User: The target is a SnoaL-like domain-containing protein from Nocardioides: MERAAYETAVVEYDAFIKRSDAFYAAGETTVEAKRFFQRYAVDWSIAWGNLAQVANNGITVGGTTRTVWTKPRSIKLGADLGDVIVVRRCLDESGRVIKQNGKTVDQPQFDEPHVYTIRLEKRPEEDRWRSGIAEQGQTC

The starting nanobody is: QVQLQESGGGLVQAGGSLRLSCAASGSIFSFNSATWYRQAPGKQREWVATMIREEDTEYASSVEGRFTLSRDNAKNTVYLQMNSLKPEDTAVYYCNLSFSGYGYWGQGTQVTVSS

Modelled complex:
């Protein structure tokens, strides 16, 4: 039960991040991006606002990432307010290409892999997992 | 445009304390994490401590129990309180405020701990 929920949530998080990364690579605030975050993000206004800040400053976040490992931090199923899984992921972001106004900019925090903590929520009336903001922590 | 300024570094004797500040100028809306890094001459930049949005803090094992992160939202400032300083804490300390795929960096502040 917990293993199946965790595996499903991670698959849906990977799909979320793939779509979110595409919006950041384009660096544009669109109706499509807003609707996407409204449907799939835990805190949609924060997620959409982060994209808007990137876009308003002429920033694009392209390139590639590599997942080194993913582990559950906690799995809490069956609460009155729904299911919550907290995931930790070691992510190698050295392949990211960050541009501002068309010029590549140095972002040293991507030089080494870091652990990210992500909160995933499945609300009682919903048939999908929502993704929280990935919060950068220690190197790994 | 957001700009970060680190301050509070300096020369201190071993066993002493310093408080580093990382002040953001301009409008900054919520960030995912606030992180301090340090880099000693000839060494790789190393992670020191992170404050995660939900007020979880994490520390490198080399500083845990001695360093404390805090935040003053009214001043838009993040602090690193460094106690019981050791010569091996000597480095340039950098603040990073990051969110999804981008981060703001300061210029660094020098901390020198003499024996």
């Amino acid at each position: 039960m917990e293993r199946a929920a965790y595996e499903t949530a991670v698959v849906e998080y990977d799909a979320f991040i793939k779509r979110s990364d595409a919006f950041y690579a384009a660096g544009e605030t669109t109706v499509e991006a807003k609707r996407f975050f409204q449907r799939y993000a835990v805190d949609w206004s924060i997620a959409w606002g982060n994209l808007a800040q990137v876009a308003n400053n002429g920033i694009t976040v392209g390139g590639t990432t590599r997942t080194v490992w993913t582990k559950p931090r906690s799995i809490k199923l069956g609460a009155d307010l729904g299911d919550v899984i907290v995931v930790r992921r070691c992510l190698d972001e050295s392949g990211r290409v960050i541009k501002q106004n068309g010029k590549t900019v140095d972002q040293p925090q991507f030089d080494e892999p870091h652990v990210y903590t992500i909160r995933l929520e499945k609300r009682p009336e919903e048939d999908r997992w929502r993704s929280g903001i990935a919060e950068q922590g220690q190197t790994c | 445009q957001v700009q970060l300024q680190e301050s509070g570094g300096g020369l201190v004797q071993a066993g002493g304390s310093l408080r580093l500040s990382c002040a953001a100028s301009g409008s900054i809306f919520s960030f995912n994490s606030a992180t301090w890094y340090r880099q000693a001459p000839g060494k790789q930049r190393e992670w020191v401590a992170t404050m995660i949005r939900e007020e979880d803090t994490e520390y490198a094992s080399s500083v845990e129990g001695r360093f404390t992160l805090s935040r003053d939202n009214a001043k838009n400032t993040v602090y690193l309180q460094m106690n019981s300083l050791k010569p091996e804490d000597t480095a340039v300390y950098y603040c990073n405020l990051s969110f999804s795929g981008y981060g703001y960096w300061g210029q660094g502040t020098q901390v020198t701990v003499s024996s």

Where does it sit on the target?

Model: All structures and outcomes here are computed, not measured. With each chain numbered sequentially, the nanobody's CDR3 lies against target Tyr24, Asn50 and Gln53 and reaches a patch formed by Ile59, Ile98 and Gln107. CDR2 meets charged target residues, including Arg88 and Glu135, while CDR1 touches Gln53 and Ile133. The framework also takes part, contacting target Pro108, Gln109, His114 and Gln138.

User: Would Phe29 to Tyr in CDR1 make the binder better?

Model: Probably not; predicted binding looks unchanged. Phe29 rests on target Gly49 and Gln53, whereas Tyr only grazes Gln53. Framework Arg45 gains contact with target Pro108, including a hydrogen bond to its backbone, which may compensate. The starting design remains the parent, meaning the best design so far.

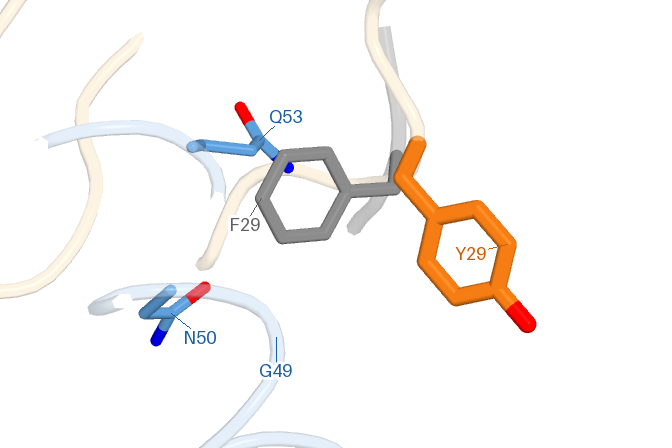
Phe29 to Tyr beside target Gly49, Asn50 and Gln53, with the old side chain gray, the new one orange and target residues blue. Each close-up shows one of several predicted models, with close polar atoms joined by dashes; the description keeps to bonds found in a majority of the models.

User: Is the effect on affinity of Glu58 to Asp in CDR2, with Gly101 to Ser in CDR3, positive, negative or null?

Model: Negative, by prediction. In the parent, Glu58 forms a salt bridge with target Arg88, and Gly101 skims Val61, Ile98 and Phe110. The mutant cannot be placed reliably. The shorter Asp might miss Arg88, or Ser might disturb a loop that relies on glycine's flexibility.

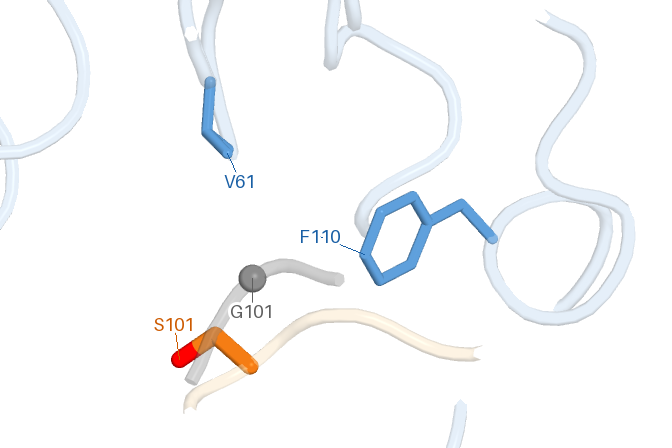
Gly101 to Ser, overlaid on the parent's pose, near target Val61 and Phe110.

User: True or false: Thr50 to Asp in CDR2, with Tyr102 to Ile in CDR3, would cost some binding.

Model: True, binding is predicted to drop. Thr50 lightly touches target Gln136 and Gly137, while Tyr102 covers Ile59, Ile98 and Gln107. The mutant's pose is uncertain, so a buried charge and a lost aromatic surface are only possible causes.

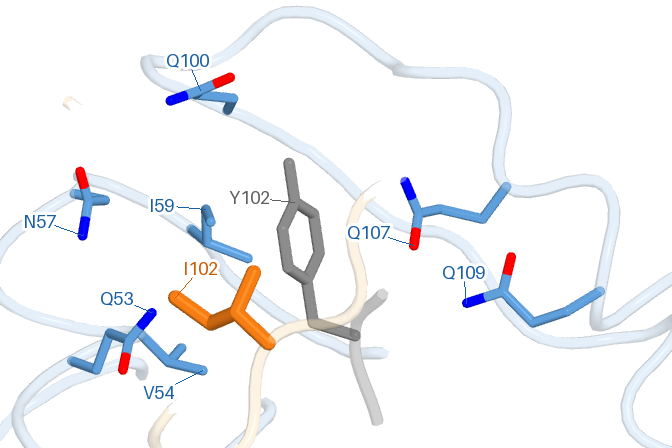
Tyr102 to Ile, overlaid on the parent's pose, near target Val54, Ile59 and Gln107.

User: Would Phe99 to Thr in CDR3 give a stronger or weaker candidate?

Model: Neither; it is modelled as equivalent. Phe99 lies against target Asn50 and Gln53, whereas Thr hydrogen-bonds to Asn50. Binder Glu58 also gains a hydrogen bond to the backbone of target Gln138. Polar contacts may offset the lost ring, and the parent stays.

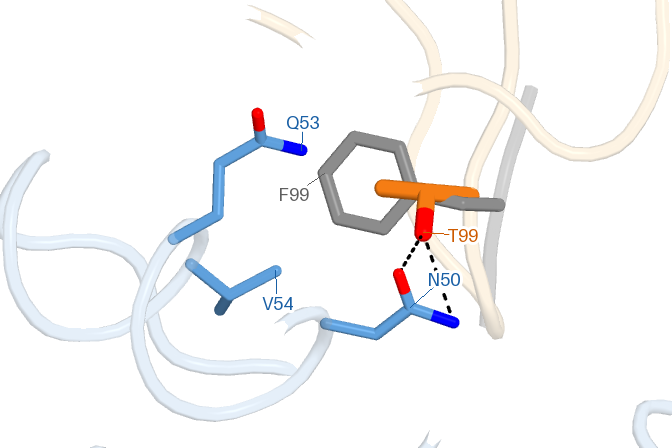
Phe99 to Thr beside target Asn50, Gln53 and Val54.

User: Does the mutant with Asp56 to Glu in CDR2 and Ser100 to Thr in CDR3 bind better than the parent?

Model: Yes, it is predicted to be far better, and it becomes the parent. Asp56 has no stable partner, but Glu, one carbon longer, forms a salt bridge with target Arg73. Thr100 sits on target Tyr24 as Ser does, and its extra methyl may improve the fit or steady the loop. Either change could drive the gain, which comes despite binder Trp47 and Phe99 losing contact with target Gly137 and Asn50, respectively.

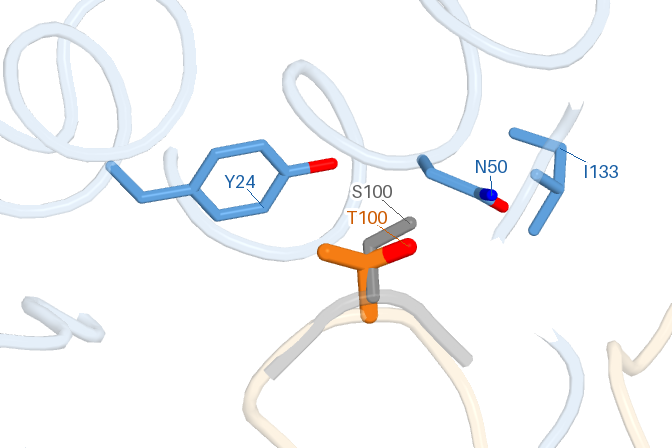
Ser100 to Thr among target Tyr24, Asn50 and Ile133.

User: Is the interaction likely to be reinforced by Gly101 to Tyr?

Model: No, it is expected to weaken. Gly101 makes only glancing contact, whereas Tyr hydrogen-bonds to target Asp21 and presses against Tyr24, Val61 and Arg96. Binder Thr100 also gains a hydrogen bond to target Asn50. These added contacts do not explain the loss; perhaps the loop favors a shape that glycine adopts more easily.

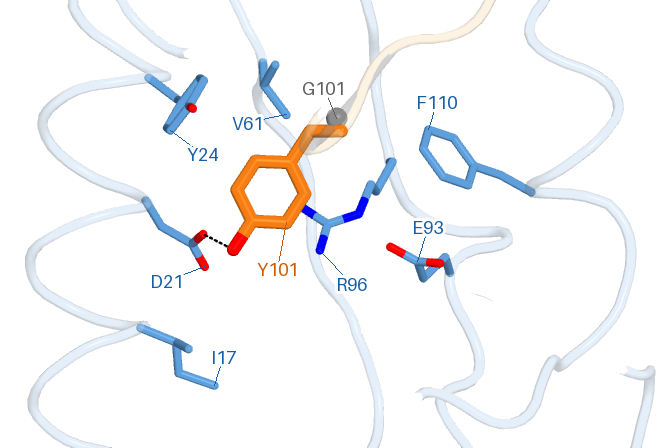
Gly101 to Tyr among target Asp21, Tyr24, Val61 and Arg96.

User: Would Asn32 to Leu in CDR1, with Phe99 to Asn, improve the binder?

Model: Probably not; the prediction is far worse, with no dependable pose. In the parent, Asn32 hydrogen-bonds to target Asn50 and touches Ile133, while Phe99 leans on Gln53. A Leu side chain cannot make that bond, and Asn99 offers less nonpolar surface, so either could be responsible.

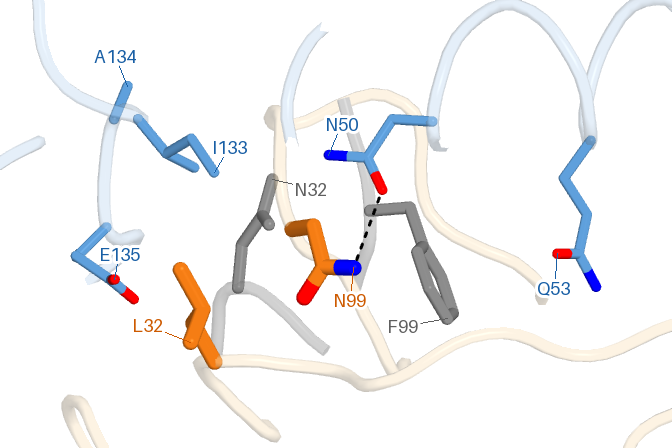
Asn32 to Leu and Phe99 to Asn near target Asn50, Gln53 and Ile133.

User: Is the effect of Phe99 to Leu positive, negative or null?

Model: Positive for computed affinity, so Leu99 joins the parent. Both side chains rest on target Gln53, so the contacts leave the gain unexplained. Leu may fit this helix surface more comfortably than a rigid ring while offering more nonpolar bulk than Thr.

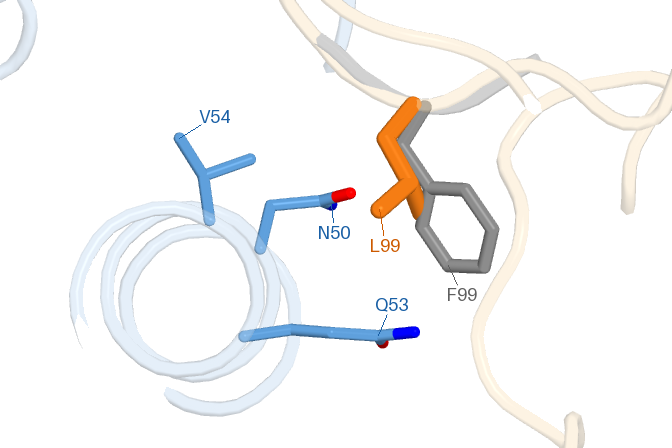
Phe99 to Leu beside target Asn50, Gln53 and Val54.

User: True or false: Leu99 to Phe, with Thr100 to Ser, would cost some binding.

Model: True, and the predicted loss is large. Phe99 touches target Asn50 and Val54 as well as Gln53, and Ser100 keeps Tyr24 while hydrogen-bonding to Asn50. However, binder Arg53 loses its salt bridge with target Glu135. The drop exceeds the earlier gain from Leu99 alone, suggesting that Thr100 matters too.

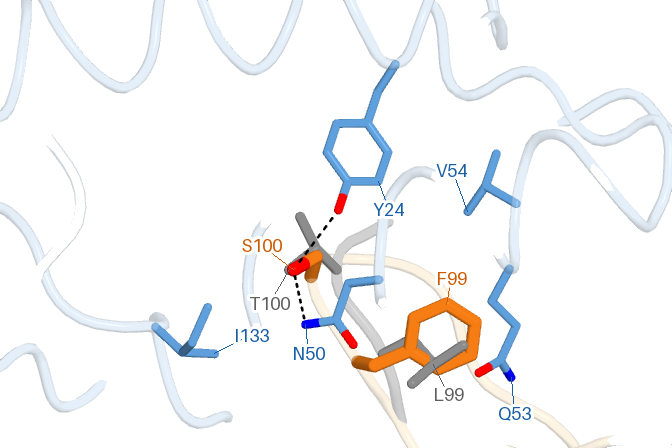
Leu99 to Phe and Thr100 to Ser near target Tyr24, Asn50, Gln53 and Val54.

User: Would Tyr102 to Phe make a stronger or weaker candidate?

Model: Neither; predicted binding is about the same, and the parent keeps Tyr. Both rings cover target Ile59, Ile98 and Gln107, which suggests that the hydroxyl adds little on this largely nonpolar patch.

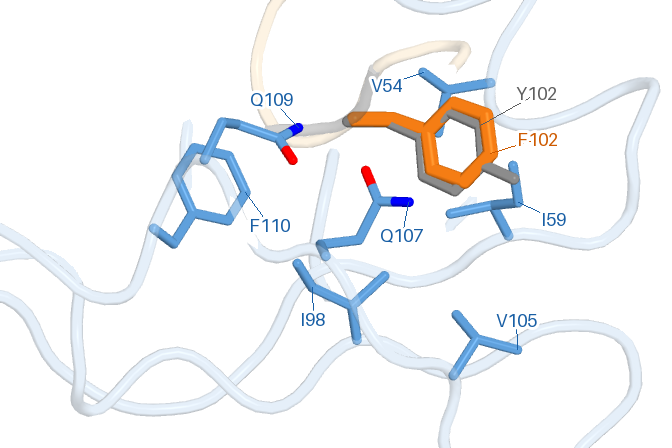
Tyr102 to Phe against target Ile59, Ile98 and Gln107.

User: Does the mutant with Ile52 to Leu and Glu54 to Ser, both in CDR2, bind better than the parent?

Model: Yes, it is the better binder as modelled, and both changes carry forward. Leu52 lies against target Glu135 as Ile does. Glu54 has no lasting contact, while Ser just brushes Glu135, so removing a negative charge may ease repulsion. Binder Arg45 now touches target Pro108, and the Thr100 backbone hydrogen-bonds to target Asn50, although Arg53 loses its salt bridge with Glu135. Neither change can be credited alone.

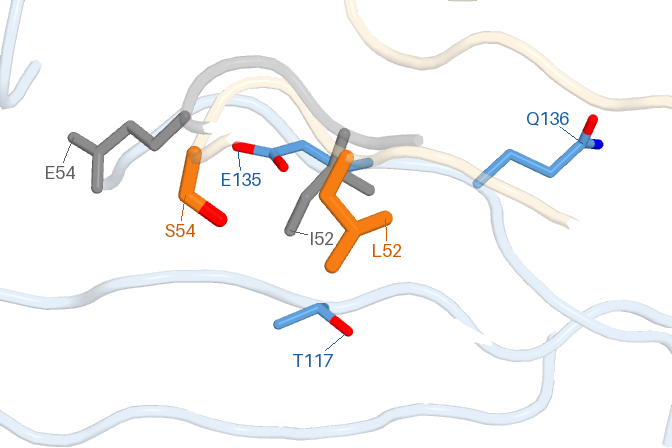
Ile52 to Leu and Glu54 to Ser near target Thr117, Glu135 and Gln136.

User: Is the interaction likely to be reinforced by Leu99 to Val with Thr100 to Ala?

Model: No, it is predicted to be badly undermined. In this parent, Leu99 spans target Asn50 and Gln53, but Val reaches only Asn50. Ala100 still meets target Tyr24 but loses the backbone hydrogen bond to Asn50. The smaller pair probably fills this surface less well.

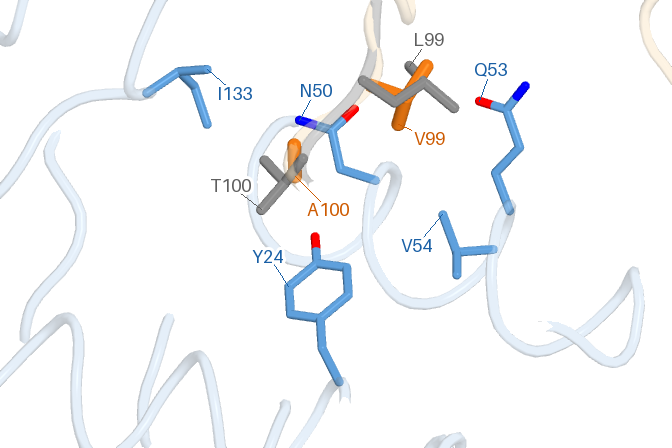
Leu99 to Val and Thr100 to Ala near target Tyr24, Asn50 and Gln53.

User: Would Phe29 to Glu, with Tyr102 to Glu, make the binder better?

Model: Probably not; computed binding is far worse, and no trustworthy pose emerges. The parent's Phe29 rests on target Gln53, and its Tyr102 on Ile59, Ile98 and Gln107. Stripping water from a charged group beside those isoleucines is plausibly costly, though the change at 29 may contribute.

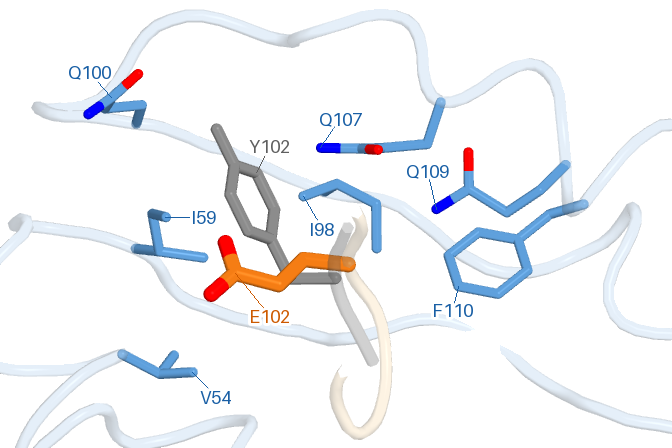
Tyr102 to Glu near target Ile59, Ile98 and Gln107.

User: Is the effect of Leu52 to Asn, with Arg53 to Asn, positive, negative or null?

Model: Negative, according to the prediction. Asn52 keeps the contact with target Glu135 and adds a hydrogen bond. Arg53, however, lies along target Ile46 and Glu135 and bonds to Glu135 through its backbone, while Asn53 hardly reaches either. Binder Ser30 gains a hydrogen bond to target Gln53, but Leu99 and Thr100 lose their hold on Asn50. The new bonds apparently do not repay the lost packing.

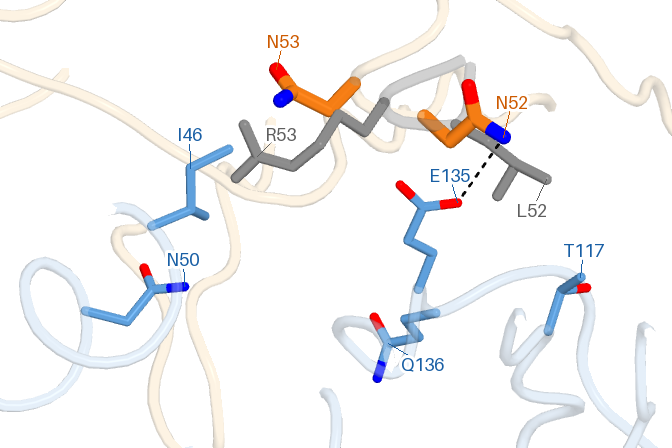
Leu52 to Asn and Arg53 to Asn near target Ile46, Asn50 and Glu135.

User: True or false: Thr100 to Leu would cost some binding.

Model: True, the expected loss is large. Leu still touches target Tyr24, but the backbone hydrogen bond to target Asn50 disappears, as does the contact between binder Leu99 and Asn50. The bulkier side chain may push the loop away from that helix.

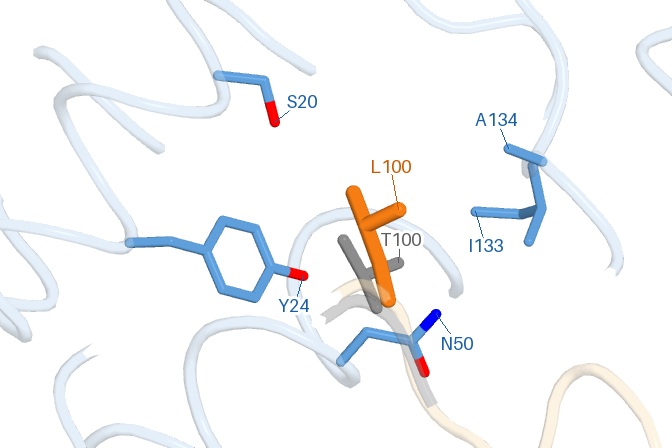
Thr100 to Leu among target Tyr24, Asn50 and Ile133.

User: Which design is best overall?

Model: The current parent, predicted to bind far better than the start, carries Ile52 to Leu, Glu54 to Ser, Asp56 to Glu, Phe99 to Leu and Ser100 to Thr. Its interface is modelled with confidence, and its sequence is: QVQLQESGGGLVQAGGSLRLSCAASGSIFSFNSATWYRQAPGKQREWVATMLRSEETEYASSVEGRFTLSRDNAKNTVYLQMNSLKPEDTAVYYCNLSLTGYGYWGQGTQVTVSS

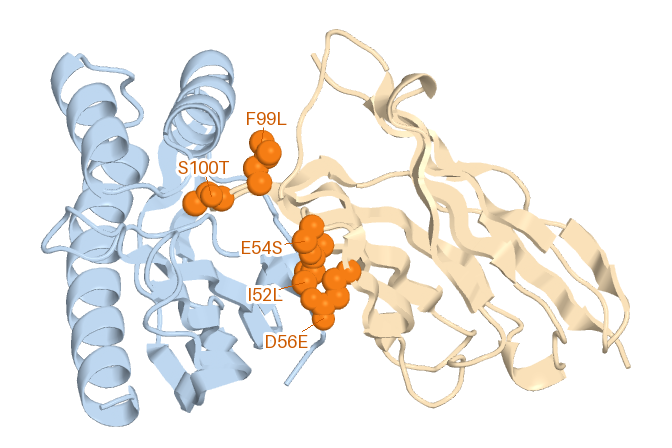
The whole complex, with the target pale blue, the binder pale orange and side chains that differ from the start as orange spheres.

User: What does this target want from a binder?

Model: In CDR3, the predictions favor closely sized side chains: Leu99 against target Asn50 and Gln53, compact Thr100 on Tyr24, glycine at 101, and an aromatic ring at 102 over Ile59 and Ile98.

In CDR2, they favor Glu56 and Glu58, long enough to reach target Arg73 and Arg88, with Leu52, the long Arg53 and a neutral Ser54 around target Glu135. These preferences come from paired changes and are less certain. Binder Phe29 and Asn32 add support at target Gln53 and Asn50, while framework Tyr37, Trp47 and Trp105, never varied, meet target His114, Gln138 and Gln109.

The predictions argue against bulk at binder positions 100 and 101, shrinking 99 and 100 together, and replacing the rings at both 29 and 102 with acids. They favor fit over sheer contact, since a mutant can gain hydrogen bonds and still fare worse.